Interviewer: The target is a PF11213 family protein from Bacillota, possibly just one domain of it: MKELIIDRFEEGYVVCETPEGQFDALPRKNLPPEAEEGSVLLVQDDGTIMVDIDKTLRRRAANMYRLKNMLCKRKEQ

The starting binder is a nanobody: QVQLVESGGGLVQAGGTLKLSCAASGSISNFTPLAWYRQAPGKQRELVASIGSFDITEYADSVKGRFTISKDNAENTLYLRMNSLKPEDTAVYYCKAELLSRGGRTSYWGQGTQVTVSS

Where do they meet?

Designer: Mostly on the target's strands. Numbering sequentially along each chain, the binder's CDR1 meets target Y13 and D24, CDR2 runs along D24 to K29, and CDR3 reaches D7, R8, E10, Y13 and E17. Every structure and outcome here is computed, not measured. Each round alters the incumbent, the best binder so far.

Interviewer: Does binding survive L100E intact?

Designer: No, it is predicted to weaken sharply. In CDR3, L100 rests against target Y13, V15 and A25. The glutamate variant has no reliable pose, but burying a charge on that hydrophobic patch is probably costly.

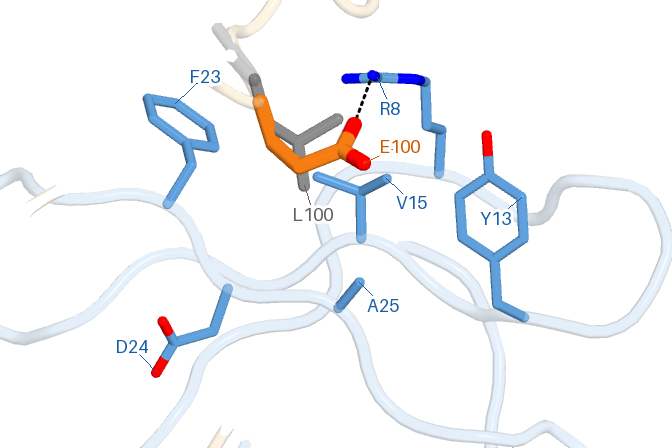
L100E near target Y13, V15 and A25, with the old side chain gray, the new one orange and target residues blue. In every panel, a dashed line is a polar contact in that particular model; some don't hold up in repeat predictions, and the text doesn't count them.

Interviewer: Would R105I strengthen the grip?

Designer: No, predicted binding stays roughly where it was. This CDR3 arginine forms a salt bridge with target E10 and a hydrogen bond with Y13. Isoleucine merely leans on E10, so those bonds seem dispensable. The incumbent stays.

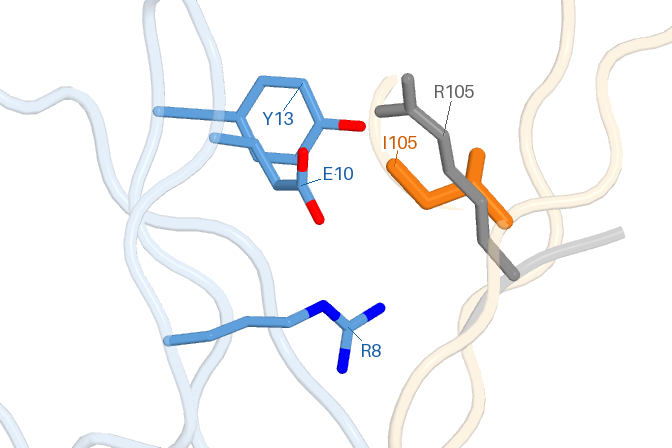
R105I near target R8, E10 and Y13.

Interviewer: If the binder carried L100R, would binding get stronger?

Designer: No, it is expected to weaken, though less than with glutamate. The pose is uncertain, but neither charge appears to suit the patch around target V15.

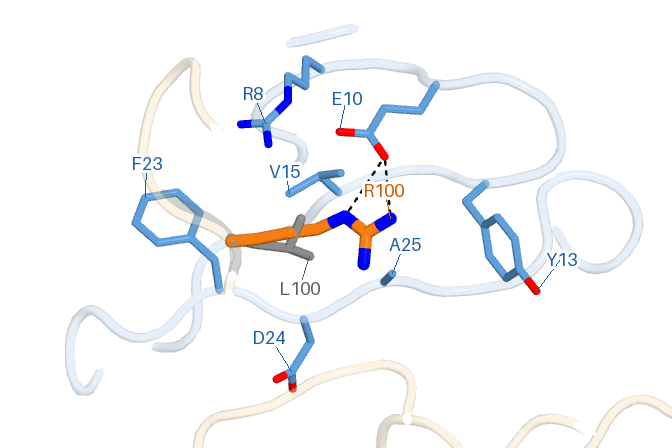
L100R near target Y13, V15 and A25.

Interviewer: Does binding hold up under I56N?

Designer: No, modelled binding weakens. I56 in CDR2 lies against target P27. Asparagine cannot be placed confidently, but a polar amide is plausibly a poorer partner for the proline ring.

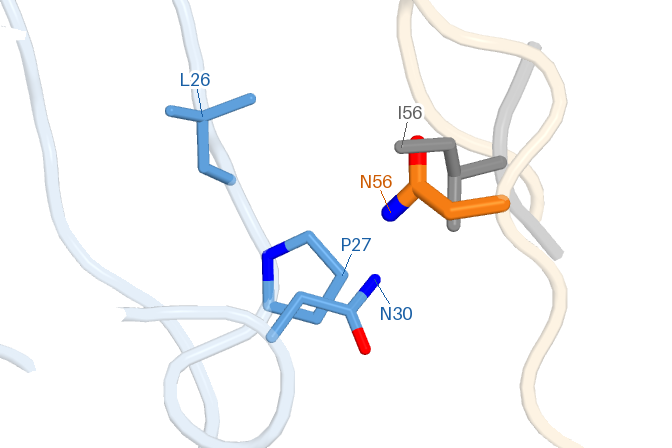
I56N near target L26, P27 and N30.

Interviewer: Would T32L with G104R tighten the grip?

Designer: No, the predicted grip weakens. T32 in CDR1 touches target D24, and the backbone of G104 in CDR3 hydrogen-bonds to target R8. With both enlarged and the pose unresolved, neither can be singled out.

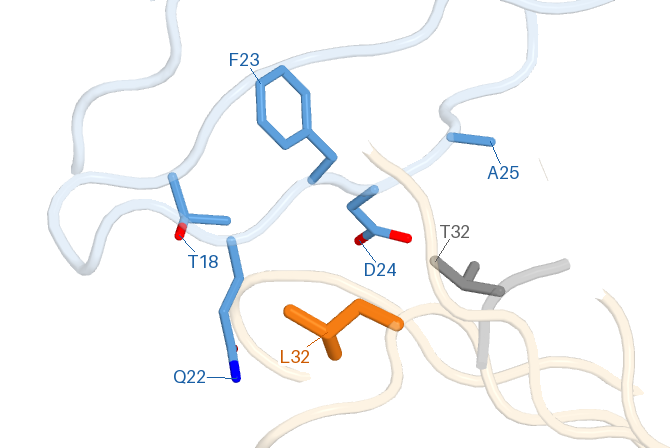
T32L near target F23, D24 and A25.

Interviewer: With P33Y and R105I, would binding get stronger?

Designer: No, it would be far weaker in the prediction, with no dependable pose. R105I alone changes little, so suspicion falls on P33Y in CDR1. Proline nestles against target Y13, where tyrosine may crowd the interface or reshape the loop.

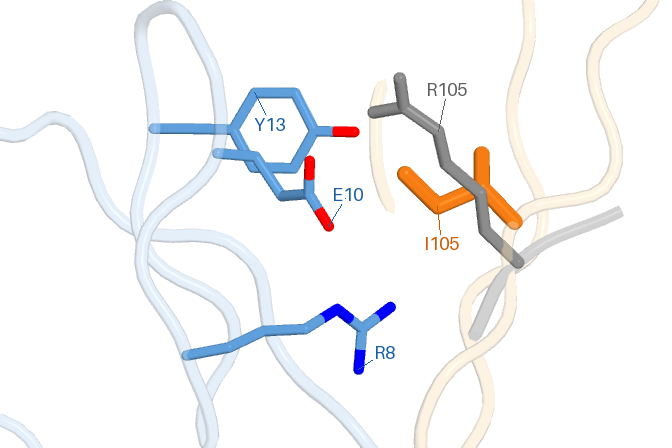
R105I near target R8, E10 and Y13.

Interviewer: Does binding survive S53D and R102F?

Designer: No, computed binding drops steeply. S53 in CDR2 hydrogen-bonds to target D24 and A25, while R102 in CDR3 forms a salt bridge with target E17 and touches F23. Aspartate could repel D24, and phenylalanine cannot keep the bridge, but no clear pose emerges and their shares are unknown.

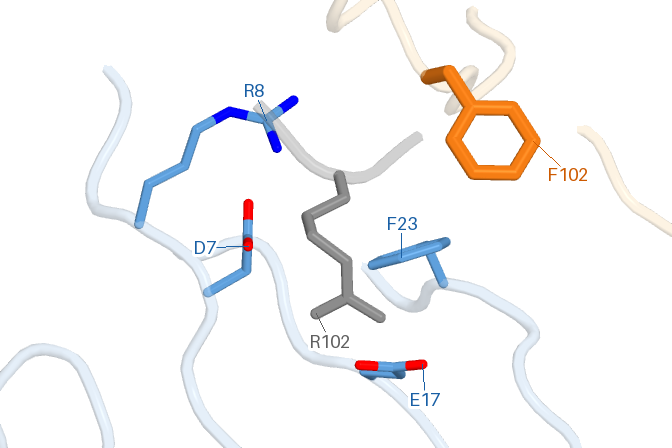
R102F, laid onto the earlier design's pose, near target D7, E17 and F23.

Interviewer: Would P33I and F54Q strengthen the hold?

Designer: No, the modelled hold weakens. Besides replacing the proline against target Y13, this removes a CDR2 ring that sits among target K2, L4, L26 and V43. Glutamine may suit that largely hydrophobic cluster poorly, though either substitution could be responsible and the geometry is uncertain.

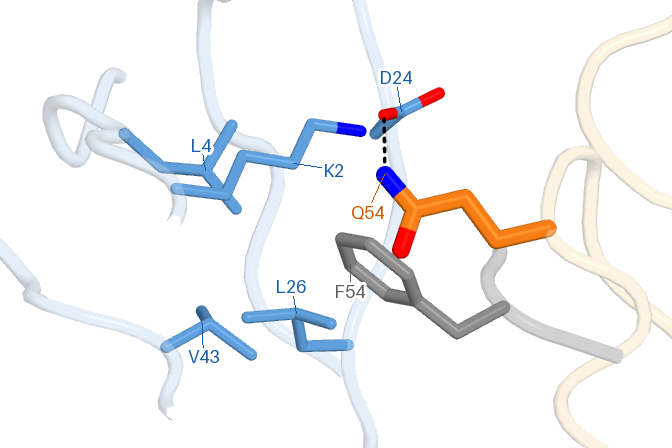
F54Q near target K2, L4, L26 and V43.

Interviewer: If CDR1 carried N30L and T32W, would binding improve?

Designer: No, it is predicted to weaken. Binder N30 only grazes target Q22, whereas T32 sits against D24. Both pairs that enlarge position 32 lose ground, hinting at limited room, but neither isolates it or yields a trustworthy pose.

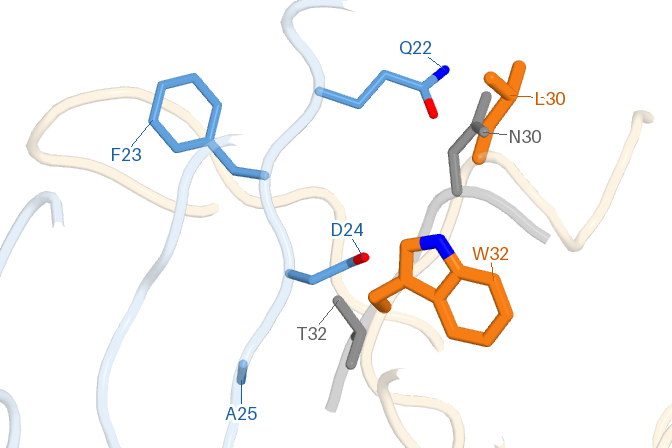
T32W and N30L near target Q22, F23 and D24.

Interviewer: Does binding come through T32S and E58D intact?

Designer: Yes, and it is predicted to improve, making this the incumbent. Where threonine only touched target D24, serine also hydrogen-bonds to it and to the A25 backbone. In CDR2, D58 keeps the salt bridge to target K29 and now packs against that lysine as well as P27.

Neighbors shift too: binder L100 trades target Y13 for D24, F54 leaves L26, and S53 loses one bond to A25. The shorter side chains may allow a closer fit, but the credit belongs to the pair.

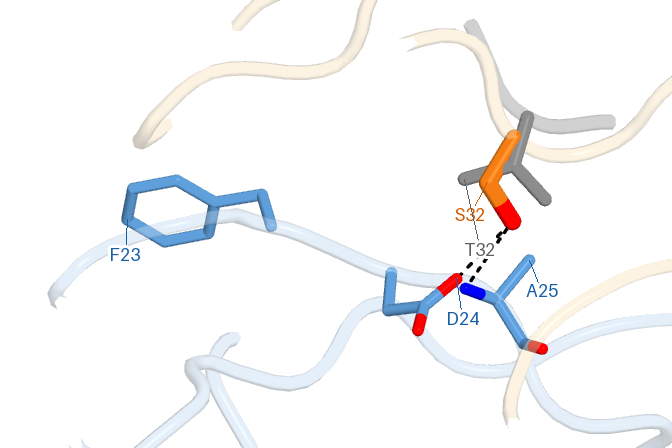
T32S near target F23, D24 and A25.

Interviewer: Would R105I strengthen the grip of this incumbent?

Designer: No, computed binding again stays about level. Arginine's hydrogen bond to target Y13 goes, isoleucine touches E10, and binder L100 regains Y13, perhaps compensating. R105 stays.

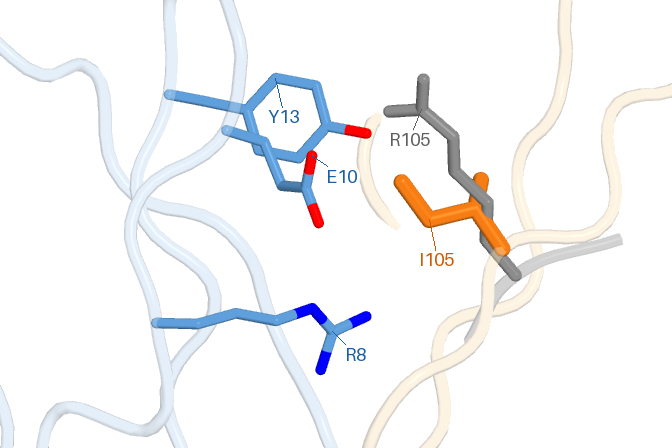
R105I near target R8, E10 and Y13.

Interviewer: If the binder carried L100Y and G104S, would it bind more strongly?

Designer: No, far more weakly, by prediction. L100 now lies against target V15, F23, D24 and A25, while G104 bonds to R8 through its backbone. Both grow, and the variant finds no convincing placement.

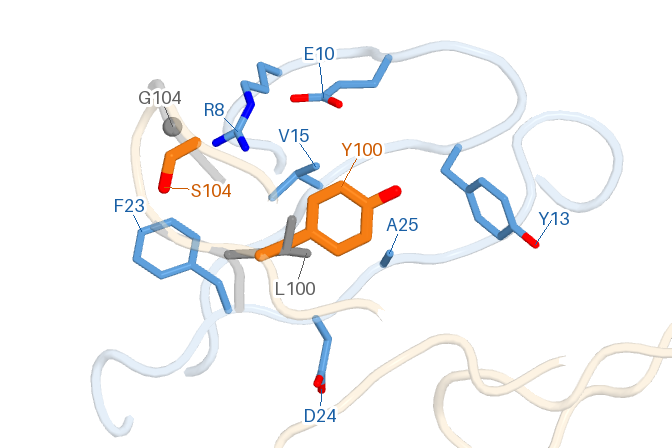
L100Y and G104S near target R8, Y13, V15 and A25.

Interviewer: Does binding survive L100Y alone?

Designer: No, predicted binding weakens, though less, suggesting that G104S adds a cost alongside it. The pose remains doubtful, but a large, polar-tipped ring seems to fit leucine's niche poorly.

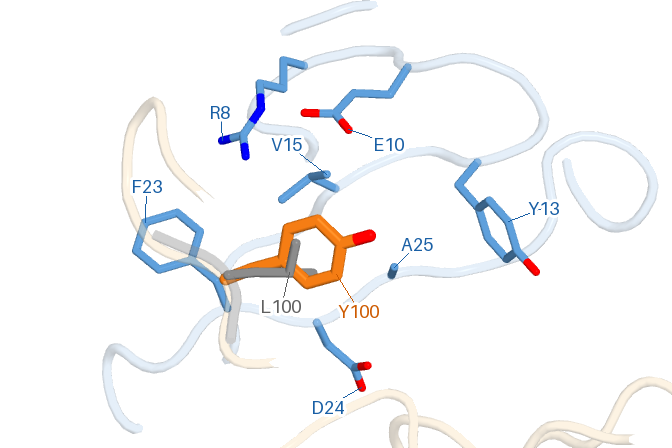
L100Y near target V15, F23, D24 and A25.

Interviewer: Would G103S and G104N strengthen the grip?

Designer: No, expected binding hardly moves, and the incumbent stands. S103 only brushes target R8, much as glycine did. N104 keeps the backbone hydrogen bond to R8, and binder R102 adds another. So glycine is not essential here, perhaps because the bonding uses the main chain.

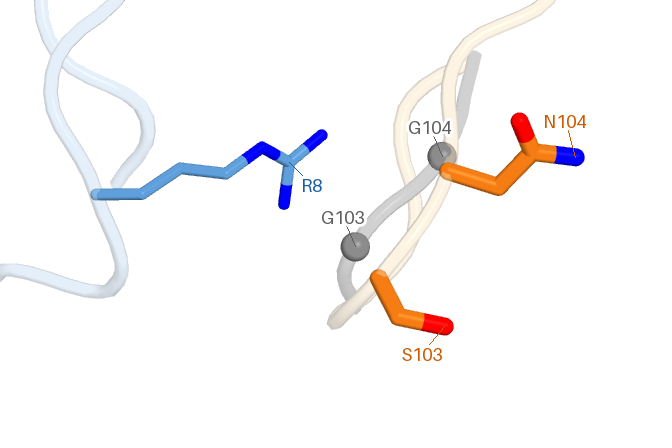
G104N and G103S near target R8.

Interviewer: If the binder carried G52F, would binding get stronger?

Designer: Yes, much stronger in the prediction, and this becomes the incumbent. The CDR2 glycine scarcely reaches target D24 and A25, whereas phenylalanine packs against Y13, A25, L26 and P27. The ring apparently fills vacant space over a hydrophobic surface. Binder F54 also regains target L26, although S32 loses D24 and P33 loses A25.

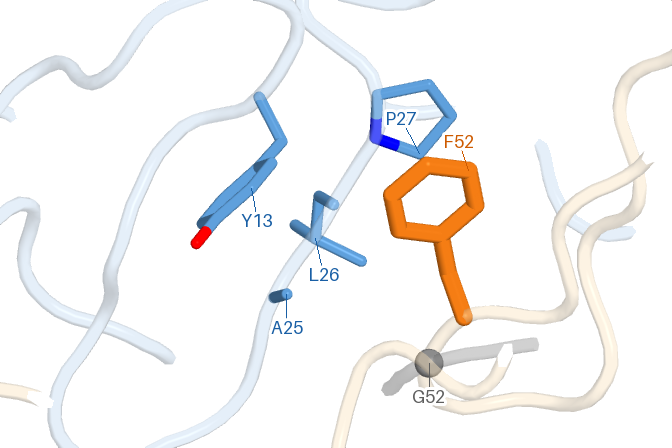
G52F near target Y13, A25, L26 and P27.

Interviewer: Does binding survive S53T and S101F intact?

Designer: Yes, modelled binding is about unchanged, so neither is kept. T53 retains serine's hydrogen bond to target D24 and touches L26, but the backbone bond to A25 goes, as does binder F54's contact with L26. In CDR3, F101 keeps the backbone bond to target R8, and its ring finds no steady partner.

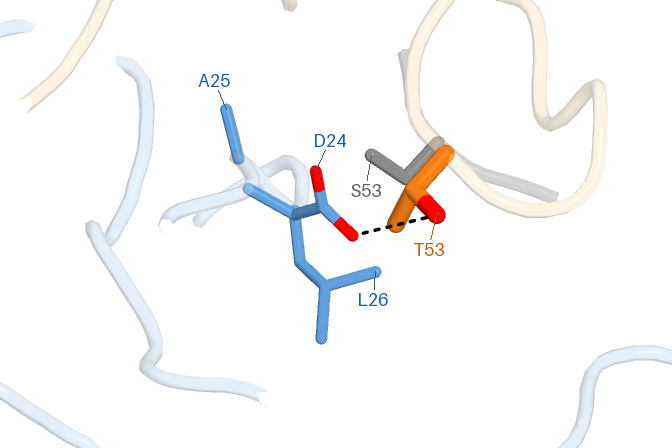
S53T near target D24, A25 and L26.

Interviewer: Would I28L and S53A strengthen the grip?

Designer: Yes, predicted binding strengthens, and both are kept. Position 28 in CDR1 has no lasting target contact before or after. A53 gives up serine's hydrogen bond to target D24 but keeps the packing and the backbone bond to A25. Binder S32 recovers its bond to D24, and L100 packs there again. Alanine may make room for them, though an indirect effect of L28 cannot be excluded.

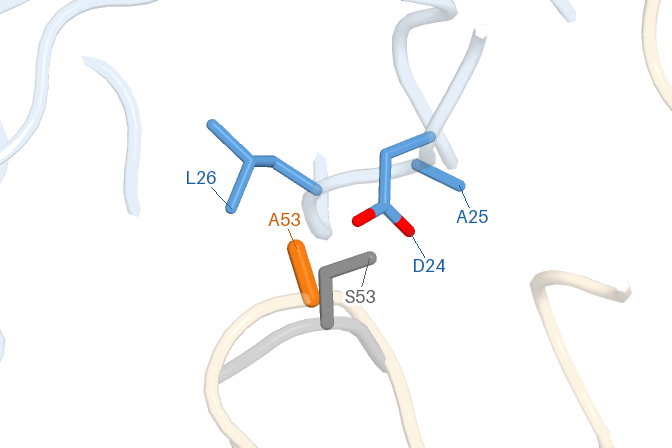
S53A near target D24, A25 and L26.

Interviewer: Which design is best overall?

Designer: The one carrying I28L, T32S, G52F, S53A and E58D. It is predicted to bind far better than the start, with moderate confidence in its interface.

Its sequence is: QVQLVESGGGLVQAGGTLKLSCAASGSLSNFSPLAWYRQAPGKQRELVASIFAFDITDYADSVKGRFTISKDNAENTLYLRMNSLKPEDTAVYYCKAELLSRGGRTSYWGQGTQVTVSS

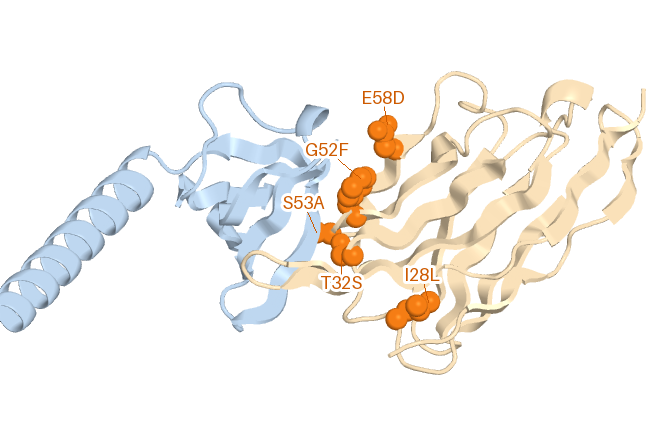
The final complex, with the target pale blue, the binder pale orange and side chains that differ from the start as orange spheres.

Interviewer: What does this target want from a binder?

Designer: The predictions favor hydrophobic packing, most clearly phenylalanine at binder position 52, spanning target Y13 and A25 to P27. Around it, they favor keeping L100 against target V15 and A25, I56 against P27 and, less directly, P33 against Y13 and F54 by L4, L26 and V43.

Beside target D24, they lean toward small residues, serine at 32 and alanine at 53, though that evidence comes from paired substitutions. Complementary charges border the site, with binder D58 meeting target K29 and R102 meeting D7 and E17, although framework K64 sits near the like-charged K29. Binder positions 101, 103 and 104 bond to target D7 and R8 through their backbones and tolerate some variation, and 105 accepts isoleucine.

The predictions argue against charge or tyrosine at 100, asparagine at 56 and probably tyrosine at 33. More tentatively, they discourage bulk at 32 and an acid at 53.